A binder for this site on the transcription elongation factor GreA from Bacillales faces a mixed surface. Aromatic and aliphatic side chains lie among acidic residues and exposed loop backbone, so the binder has to cover nonpolar groups without stranding the polar ones beside them. All structures and outcomes here are computed predictions, plausible but untested by experiment.

Target sequence: MANKEDEIILTPEGYAQLDEELKELKTVKRKELAERLKVAISYGDLKENSEYHSAKDDQAFMETRIKQLENMMKYARVVSADSLDVTSVSVGSLVVLNDIEFSEKVEYRIVSPAEADVDQNKISYESPLGKELLGKKSGSVIKVDAPAGVIEYELLEIRLA

Starting minibinder: RRLDLYEQFLRAYERVRERFERGEIDDAALERAGAFAQRAAAAYPVGSEEVDGNLYLAKRLLEEKRRREALDVIGRVFDQFRRLNEAAR

Here is the predicted structure of the unmutated complex.
């Protein structure tokens, strides 16, 4: 059976944001780290060279992020705004949820993992809640597995601002 | 006015702790603070075995009516979220 849950629907803007981040990492950041490594190596004694080790750690983090972004874009499907079902959650959507247990409204913006920000209510589409929201329509009940139990939300409203 | 999820949880926790220190026990408020910590973990990629372990422990302590211990554990979870917010700046 084809697994449509692996496909992520993106607007052109959402795709462009992921693509821009990937390009910056592969060009600007990779070059910057290569230069840092070159300079650190010129001082010799790599065993006691803290800048060398710091730069190697940063390189590993960057290469991991690059691979993650490449994988996300591999499963992305870009559709024009005119062809999107505007009632479905996508990257960039602002969603209004009702926390069913407490009857309280909460708002989140769905963003890439790199853009997730606790202070701005930006949640990654890779978070437990973000994964469940993607592709859903207003009126859906969202069930999220959390460490100590299932949390239920009702999706009240979707904005594409 | 809508507050972000973290601020809502932190305010709920602080109110419960203040009342508890005055001898005012409110089991429903304690359970709500624990449930809000779960919502924060589900919404934000805090991602650690320590945070998950603390959330499980808080739930067990609340079920056993070990209120002081539960409140302390929930506080540790919010301290972890606070540190993540400060590091992101």
């Amino acid at each position: 059976m084809a697994n449509k849950e692996d496909e992520i629907i993106l607007t052109p803007e959402g795709y462009a944001q992921l693509d821009e981040e990937l390009k910056e990492l592969k060009t600007v950041k990779r070059k910057e780290l290569a230069e840092r490594l070159k300079v650190a190596i010129s001082y010799g004694d790599l065993k006691e060279n803290s800048e060398y080790h710091s730069a190697k750690d940063d390189q590993a983090f960057m290469e991991t992020r690059i691979k993650q972004l490449e994988n996300m874009m591999k499963y992305a499907r870009v559709v024009s705004a005119d062809s999107l079902d505007v009632t479905s959650v996508s990257v960039g959507s602002l969603v209004v949820l009702n926390d069913i247990e407490f009857s309280e409204k909460v708002e989140y913006r769905i963003v890439s993992p790199a853009e997730a920000d606790v202070d701005q209510n930006k949640i990654s589409y890779e978070s437990p809640l973000g994964k469940e929201l993607l592709g859903k329509k207003s009126g859906s009940v969202i069930k999220v597995d959390a460490p100590a139990g299932v949390i239920e939300y009702e999706l009240l409203e979707i904005r594409l601002a | 006015r809508r507050l972000d999820l973290y601020e809502q949880f932190l305010r709920a926790y602080e109110r419960v702790r203040e009342r508890f220190e005055r001898g005012e026990i409110d089991d429903a408020a304690l359970e709500r603070a624990g449930a809000f910590a779960q919502r924060a973990a589900a919404a934000y990629p805090v991602g650690s075995e320590e945070v998950d372990g603390n959330l499980y422990l808080a739930k067990r302590l609340l079920e056993e009516k070990r209120r002081r211990e539960a409140l302390d554990v929930i506080g540790r979870v919010f301290d972890q979220f606070r540190r993540l917010n400060e590091a992101a700046r």

Helix 2 of the binder supplies much of the starting interface. Its R39 forms salt bridges with target D99 and E101, and its F36 rests against target F102. Each variant is built on, and compared with, the best design so far, called the incumbent. Mutations always refer to the binder.

## Variant 1: Y44Q+R89Y

Y44Q+R89Y is predicted to destabilize the complex. In the incumbent, Y44 on helix 2 lies against target Y108, V118 and I123 and hydrogen-bonds to N121, while the binder's terminal R89 pairs with target D119. The variant cannot be placed reliably, so its contacts are unknown. Losing either the ring or the charge could be responsible, and the starting design stays.

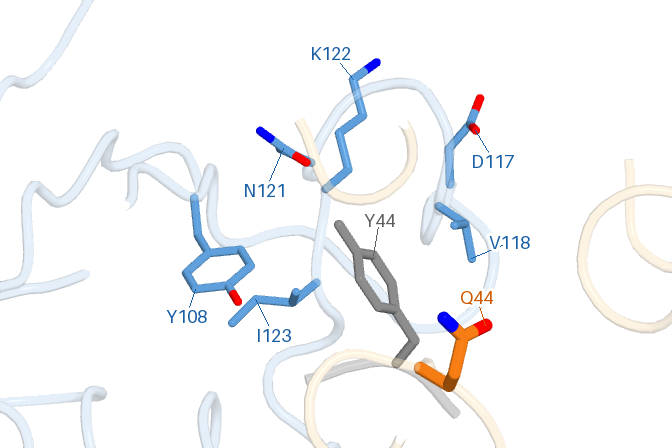
Y44Q is overlaid on the earlier pose near target Y108, V118 and I123, with the old side chain gray, the new one orange and target residues blue. Throughout, dashed lines are the polar contacts of just the one model drawn; the text counts only contacts that most of the models share.

## Variant 2: D4S

With D4S, predicted binding is improved. The aspartate, in the binder's opening loop, only grazes target N121, whereas serine sits against target D119. A small, uncharged residue is probably easier to accommodate beside this acidic loop. D4S is carried forward.

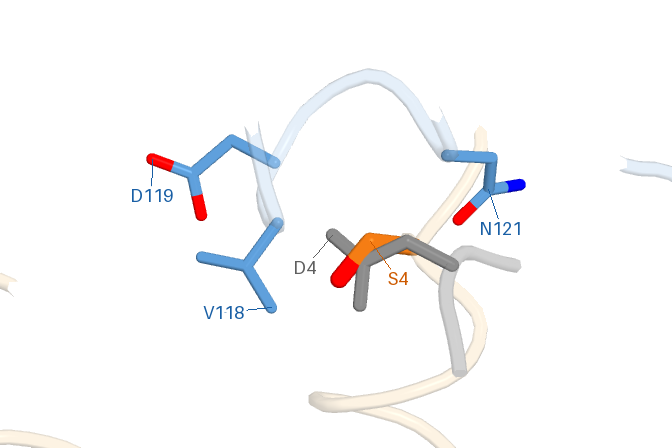
D4S is shown near target V118, D119 and N121, with the old binder laid onto the new pose.

## Variant 3: Q38W

Q38W weakens the modelled interaction and is dropped. Q38 on helix 2 touches target A146, A148 and I151 and hydrogen-bonds to the backbone of A148 and G149. Tryptophan keeps only a contact with A148, suggesting that its rigid ring follows this loop less well than a slender amide.

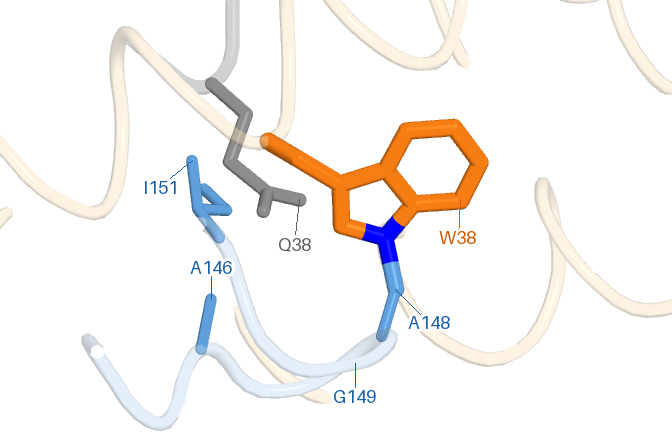
Q38W is shown beside target A146, A148, G149 and I151.

## Variant 4: S4Y

S4Y brings a large predicted loss. Serine fits against target D119, but with tyrosine the model finds no dependable binding arrangement. The ring may be too bulky for this spot, although there are no new contacts to check that against. S4 stays.

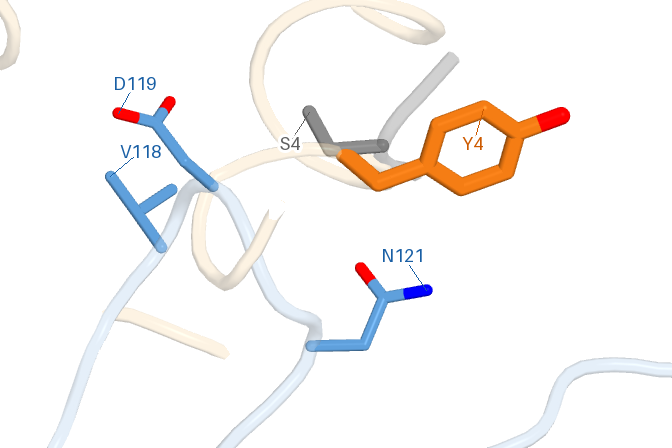
S4Y is overlaid on the earlier pose near target V118, D119 and N121.

## Variant 5: Q38Y

Q38Y is predicted to be deleterious. Tyrosine keeps glutamine's neighbours and hydrogen-bonds to the backbone of target A146 and G149, but the binder shifts. Its R2 gains a salt bridge with target E107, while its L55 leaves target P147. Fitting the ring seems to carry a cost elsewhere, and Q38 is retained.

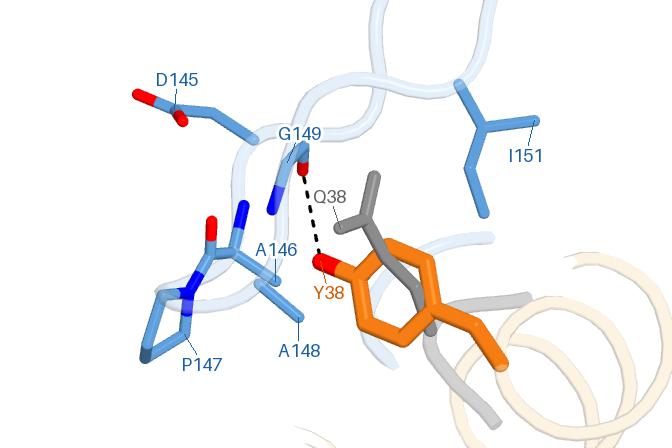
Q38Y is shown along the target segment from D145 to G149, with I151.

## Variant 6: L55A

Predicted binding is sharply reduced by L55A, which is discarded. L55 on helix 3 leans on the ring of target P147, and the alanine variant has no trustworthy placement. A methyl group is probably too short to preserve this hydrophobic contact, though an effect on the binder's own fold is also possible.

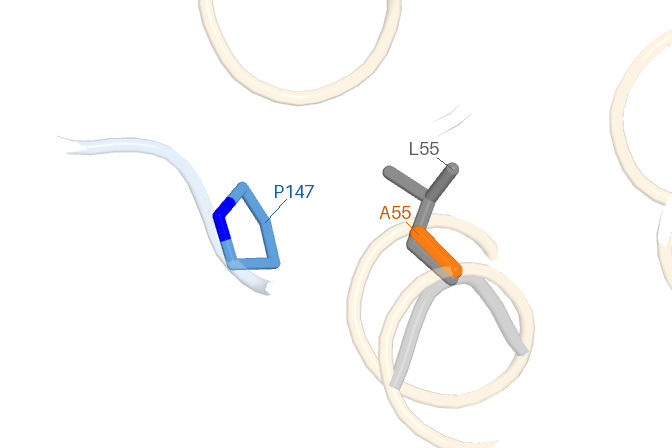
L55A is overlaid on the earlier pose beside target P147.

## Variant 7: L5T

L5T is predicted to stabilize the complex and joins the incumbent. Leucine on helix 1 contacts target V106, Y108 and N121. Threonine keeps the Y108 contact and the hydrogen bond from its own backbone to N121. Elsewhere, binder N85 gains a hydrogen bond to target D119, and binder R32 loses its salt bridge with target E104. These exchanges do not clearly explain the gain.

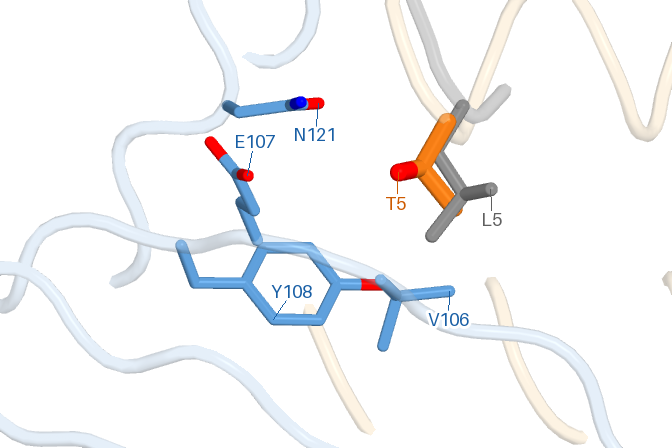
L5T is shown with target V106, E107, Y108 and N121.

## Variant 8: Q38R

Q38R leaves predicted binding essentially unchanged, so glutamine stays. Arginine touches only target A148, giving up the hydrogen bond to its backbone and the contacts with A146 and I151. Binder Y56 now reaches A148, while binder R89 loses its pairing with target D119. Glutamine's hydrogen bonding thus appears dispensable, and arginine's flexibility may be why it fares better than the aromatic rings.

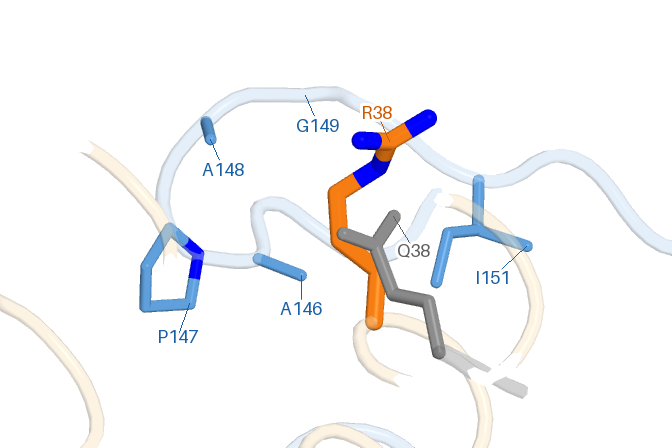
Q38R is shown beside target A146 to G149 and I151.

## Variant 9: Q38S+A42P

The modelled interaction gets much weaker with Q38S+A42P, and neither mutation is kept. Serine only skims target A146, A148 and I151 and lacks glutamine's hydrogen bond. Proline retains alanine's backbone hydrogen bond with target L129 and adds contacts with V144 and I151. Polar contacts rearrange elsewhere, and binder Y6 loses touch with target V118. Proline may strain helix 2, but its effect cannot be separated from that of the shorter residue 38.

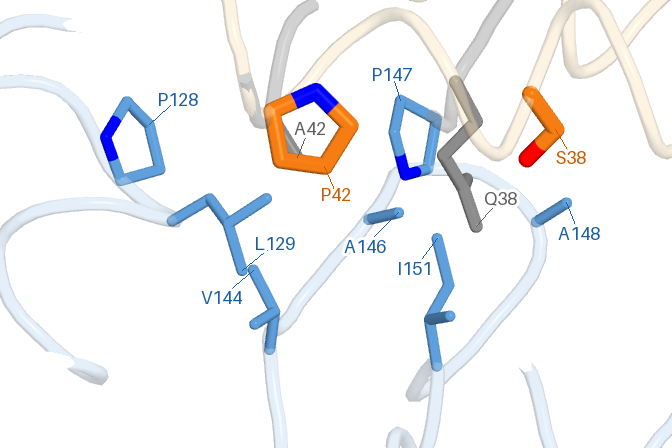
Q38S+A42P is shown with target residues including L129, V144, A148 and I151.

## Variant 10: F9Y+P45V

F9Y+P45V yields a predicted gain, and both mutations are carried forward. On helix 1, residue 9 trades a faint contact with target Y108 for equally faint ones with D99 and V106. In the loop after helix 2, valine brushes target P128 as well as the S127 that proline approached. Neighbouring binder V46 settles against S127, while binder N85 loses its bond to target D119. Removing proline may let the loop adjust, but neither mutation can be credited alone.

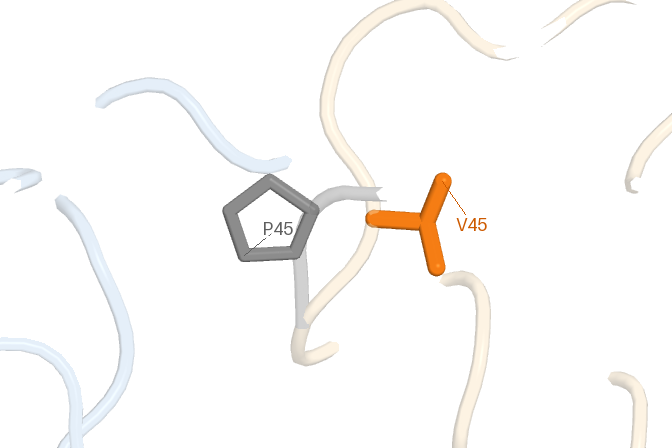
P45V is shown with the old binder laid onto the new pose and no target residue near enough to draw.

## Variant 11: A43E

Predicted binding is reduced by A43E. Alanine on helix 2 sits against target Y108, with its backbone hydrogen-bonded to target S127. Glutamate hydrogen-bonds to Y108 and reaches target I123, but the S127 bond disappears. Binder Y44 also parts from Y108, and binder V46 from S127. The longer, charged side chain probably unsettles its neighbours, and A43 remains.

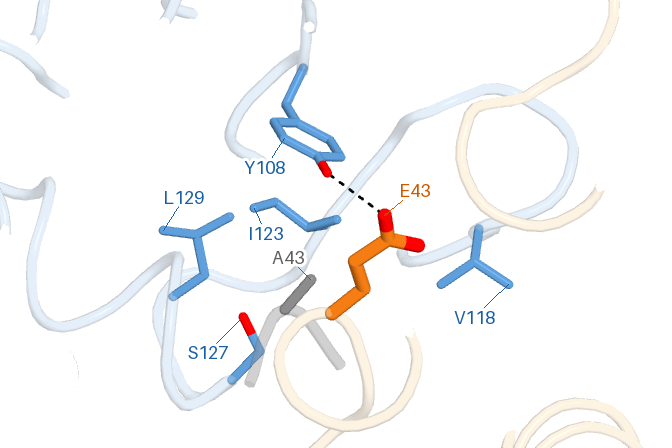
A43E is shown among target Y108, V118, I123, S127 and L129.

## Variant 12: T5V

T5V is predicted to be neutral and is not adopted. Valine keeps threonine's Y108 contact and backbone bond to N121 on the target, and adds contact with V106 and N121. The two side chains have nearly the same shape, so the hydroxyl appears to contribute little.

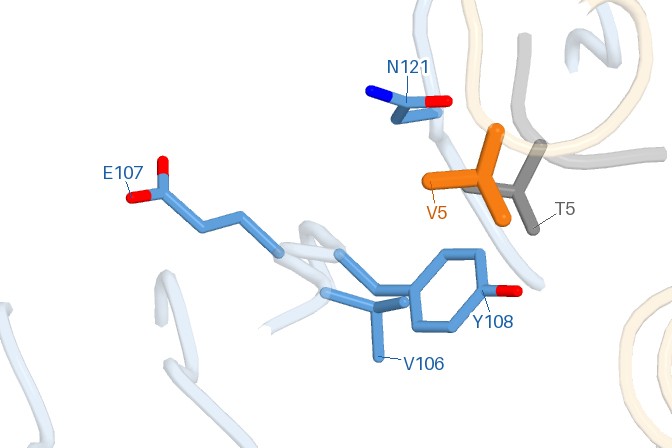
T5V is shown with target V106, E107, Y108 and N121.

## Variant 13: T5F

With T5F, the modelled interaction is about as strong as before. Phenylalanine spreads beyond target Y108 to V106, E107 and N121, preserving the backbone hydrogen bond. The broader contact brings no predicted advantage, and tolerance of this ring argues against size alone explaining leucine's poorer showing. T5 stays.

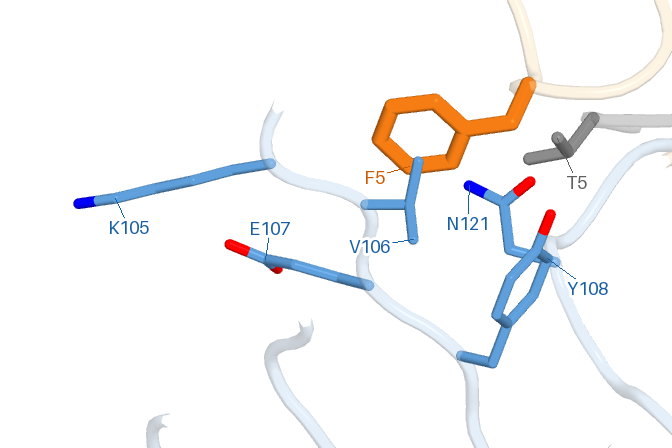
T5F is shown beside target K105 to Y108 and N121.

## Variant 14: F81V

F81V is predicted to be beneficial and enters the incumbent. Phenylalanine on helix 4 makes no lasting target contact, and valine only just reaches target V118. Around it, binder Y44 gains contact with target D117, binder N85 hydrogen-bonds to the backbone of target A116, and binder R82 replaces R89 as the salt-bridge partner of target D119. The effect looks indirect: a smaller residue may let helix 4 seat better against the acidic loop.

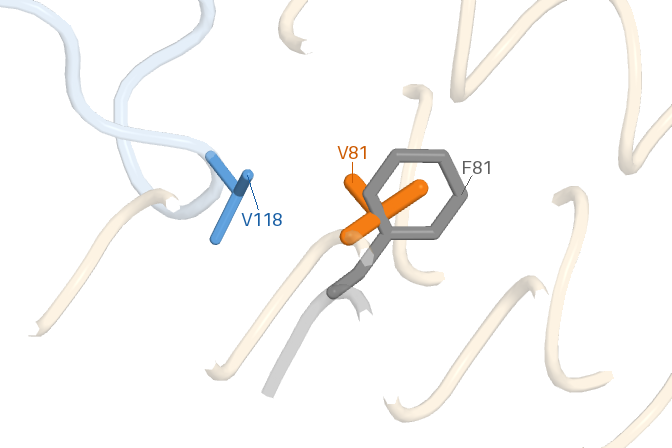
F81V is shown near target V118.

## Variant 15: R15E+G34K

R15E+G34K gives neither a predicted gain nor a loss, leaving the incumbent in place. Residue 15 on helix 1 has no persistent target contact in either form. Lysine on helix 2 reaches target A148, which glycine does not, while binder V46 loses contact with target S127. These changes may be minor or may cancel.

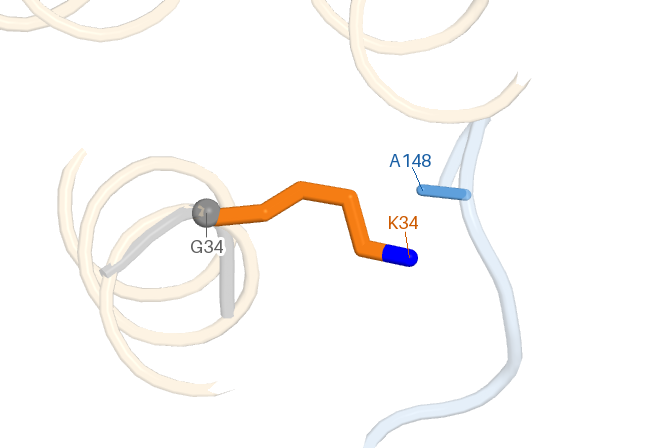
G34K is shown next to target A148.

## Variant 16: R32M+N85D

Predicted binding is about the same with R32M+N85D, and the pair is not kept. Methionine on helix 2 covers target F102 as arginine does. Aspartate on helix 4 keeps asparagine's hydrogen bond to the backbone of target V118, loses the one to A116, and brings negative charge close to D117. A new hydrogen bond from binder T5 to target N121 may offset some of that cost.

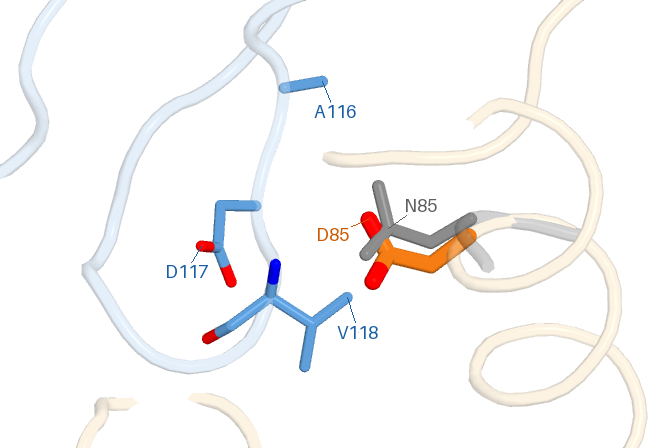
N85D is shown with target A116, D117 and V118.

## What the predictions favor

The best design overall is variant 14, carrying D4S+L5T+F9Y+P45V+F81V. Its predicted binding is far better than that of the start, and its interface is modelled with confidence.

Final sequence: RRLSTYEQYLRAYERVRERFERGEIDDAALERAGAFAQRAAAAYVVGSEEVDGNLYLAKRLLEEKRRREALDVIGRVFDQVRRLNEAAR

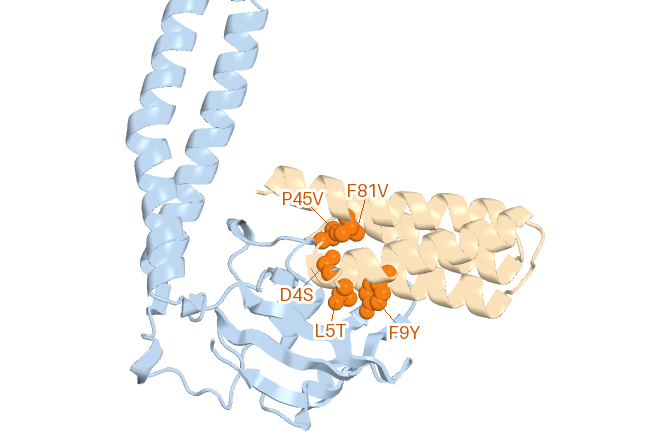
The final complex is shown with the target pale blue, the binder pale orange and side chains that differ from the start as orange spheres.

The predictions favor a binder centred on helix 2. Its F36 covers target F102 and its R39 pairs with target D99 and E101, although neither position is varied here. Aromatic Y44, changed only together with R89, spans target Y108, V118 and I123. Alanine is preferred to glutamate at binder position 43. Facing the target loop around P147 and A148, the model favors a sizeable aliphatic residue at 55 and a flexible polar one, glutamine or arginine, at 38.

Along the target's acidic loop from D117 to D119, the favored binder has a small, neutral residue at 4, valine rather than phenylalanine at 81, a hydrogen-bonding side chain at 85, and arginines at 82 and 89. Binder position 5 keeps its backbone bond to target N121 and does about equally well with threonine, valine or phenylalanine, but less well with leucine. The predictions argue against aromatic rings at 4 or 38, acidic residues at 4 or 43, shortening L55 to alanine, and the combinations Y44Q+R89Y and Q38S+A42P.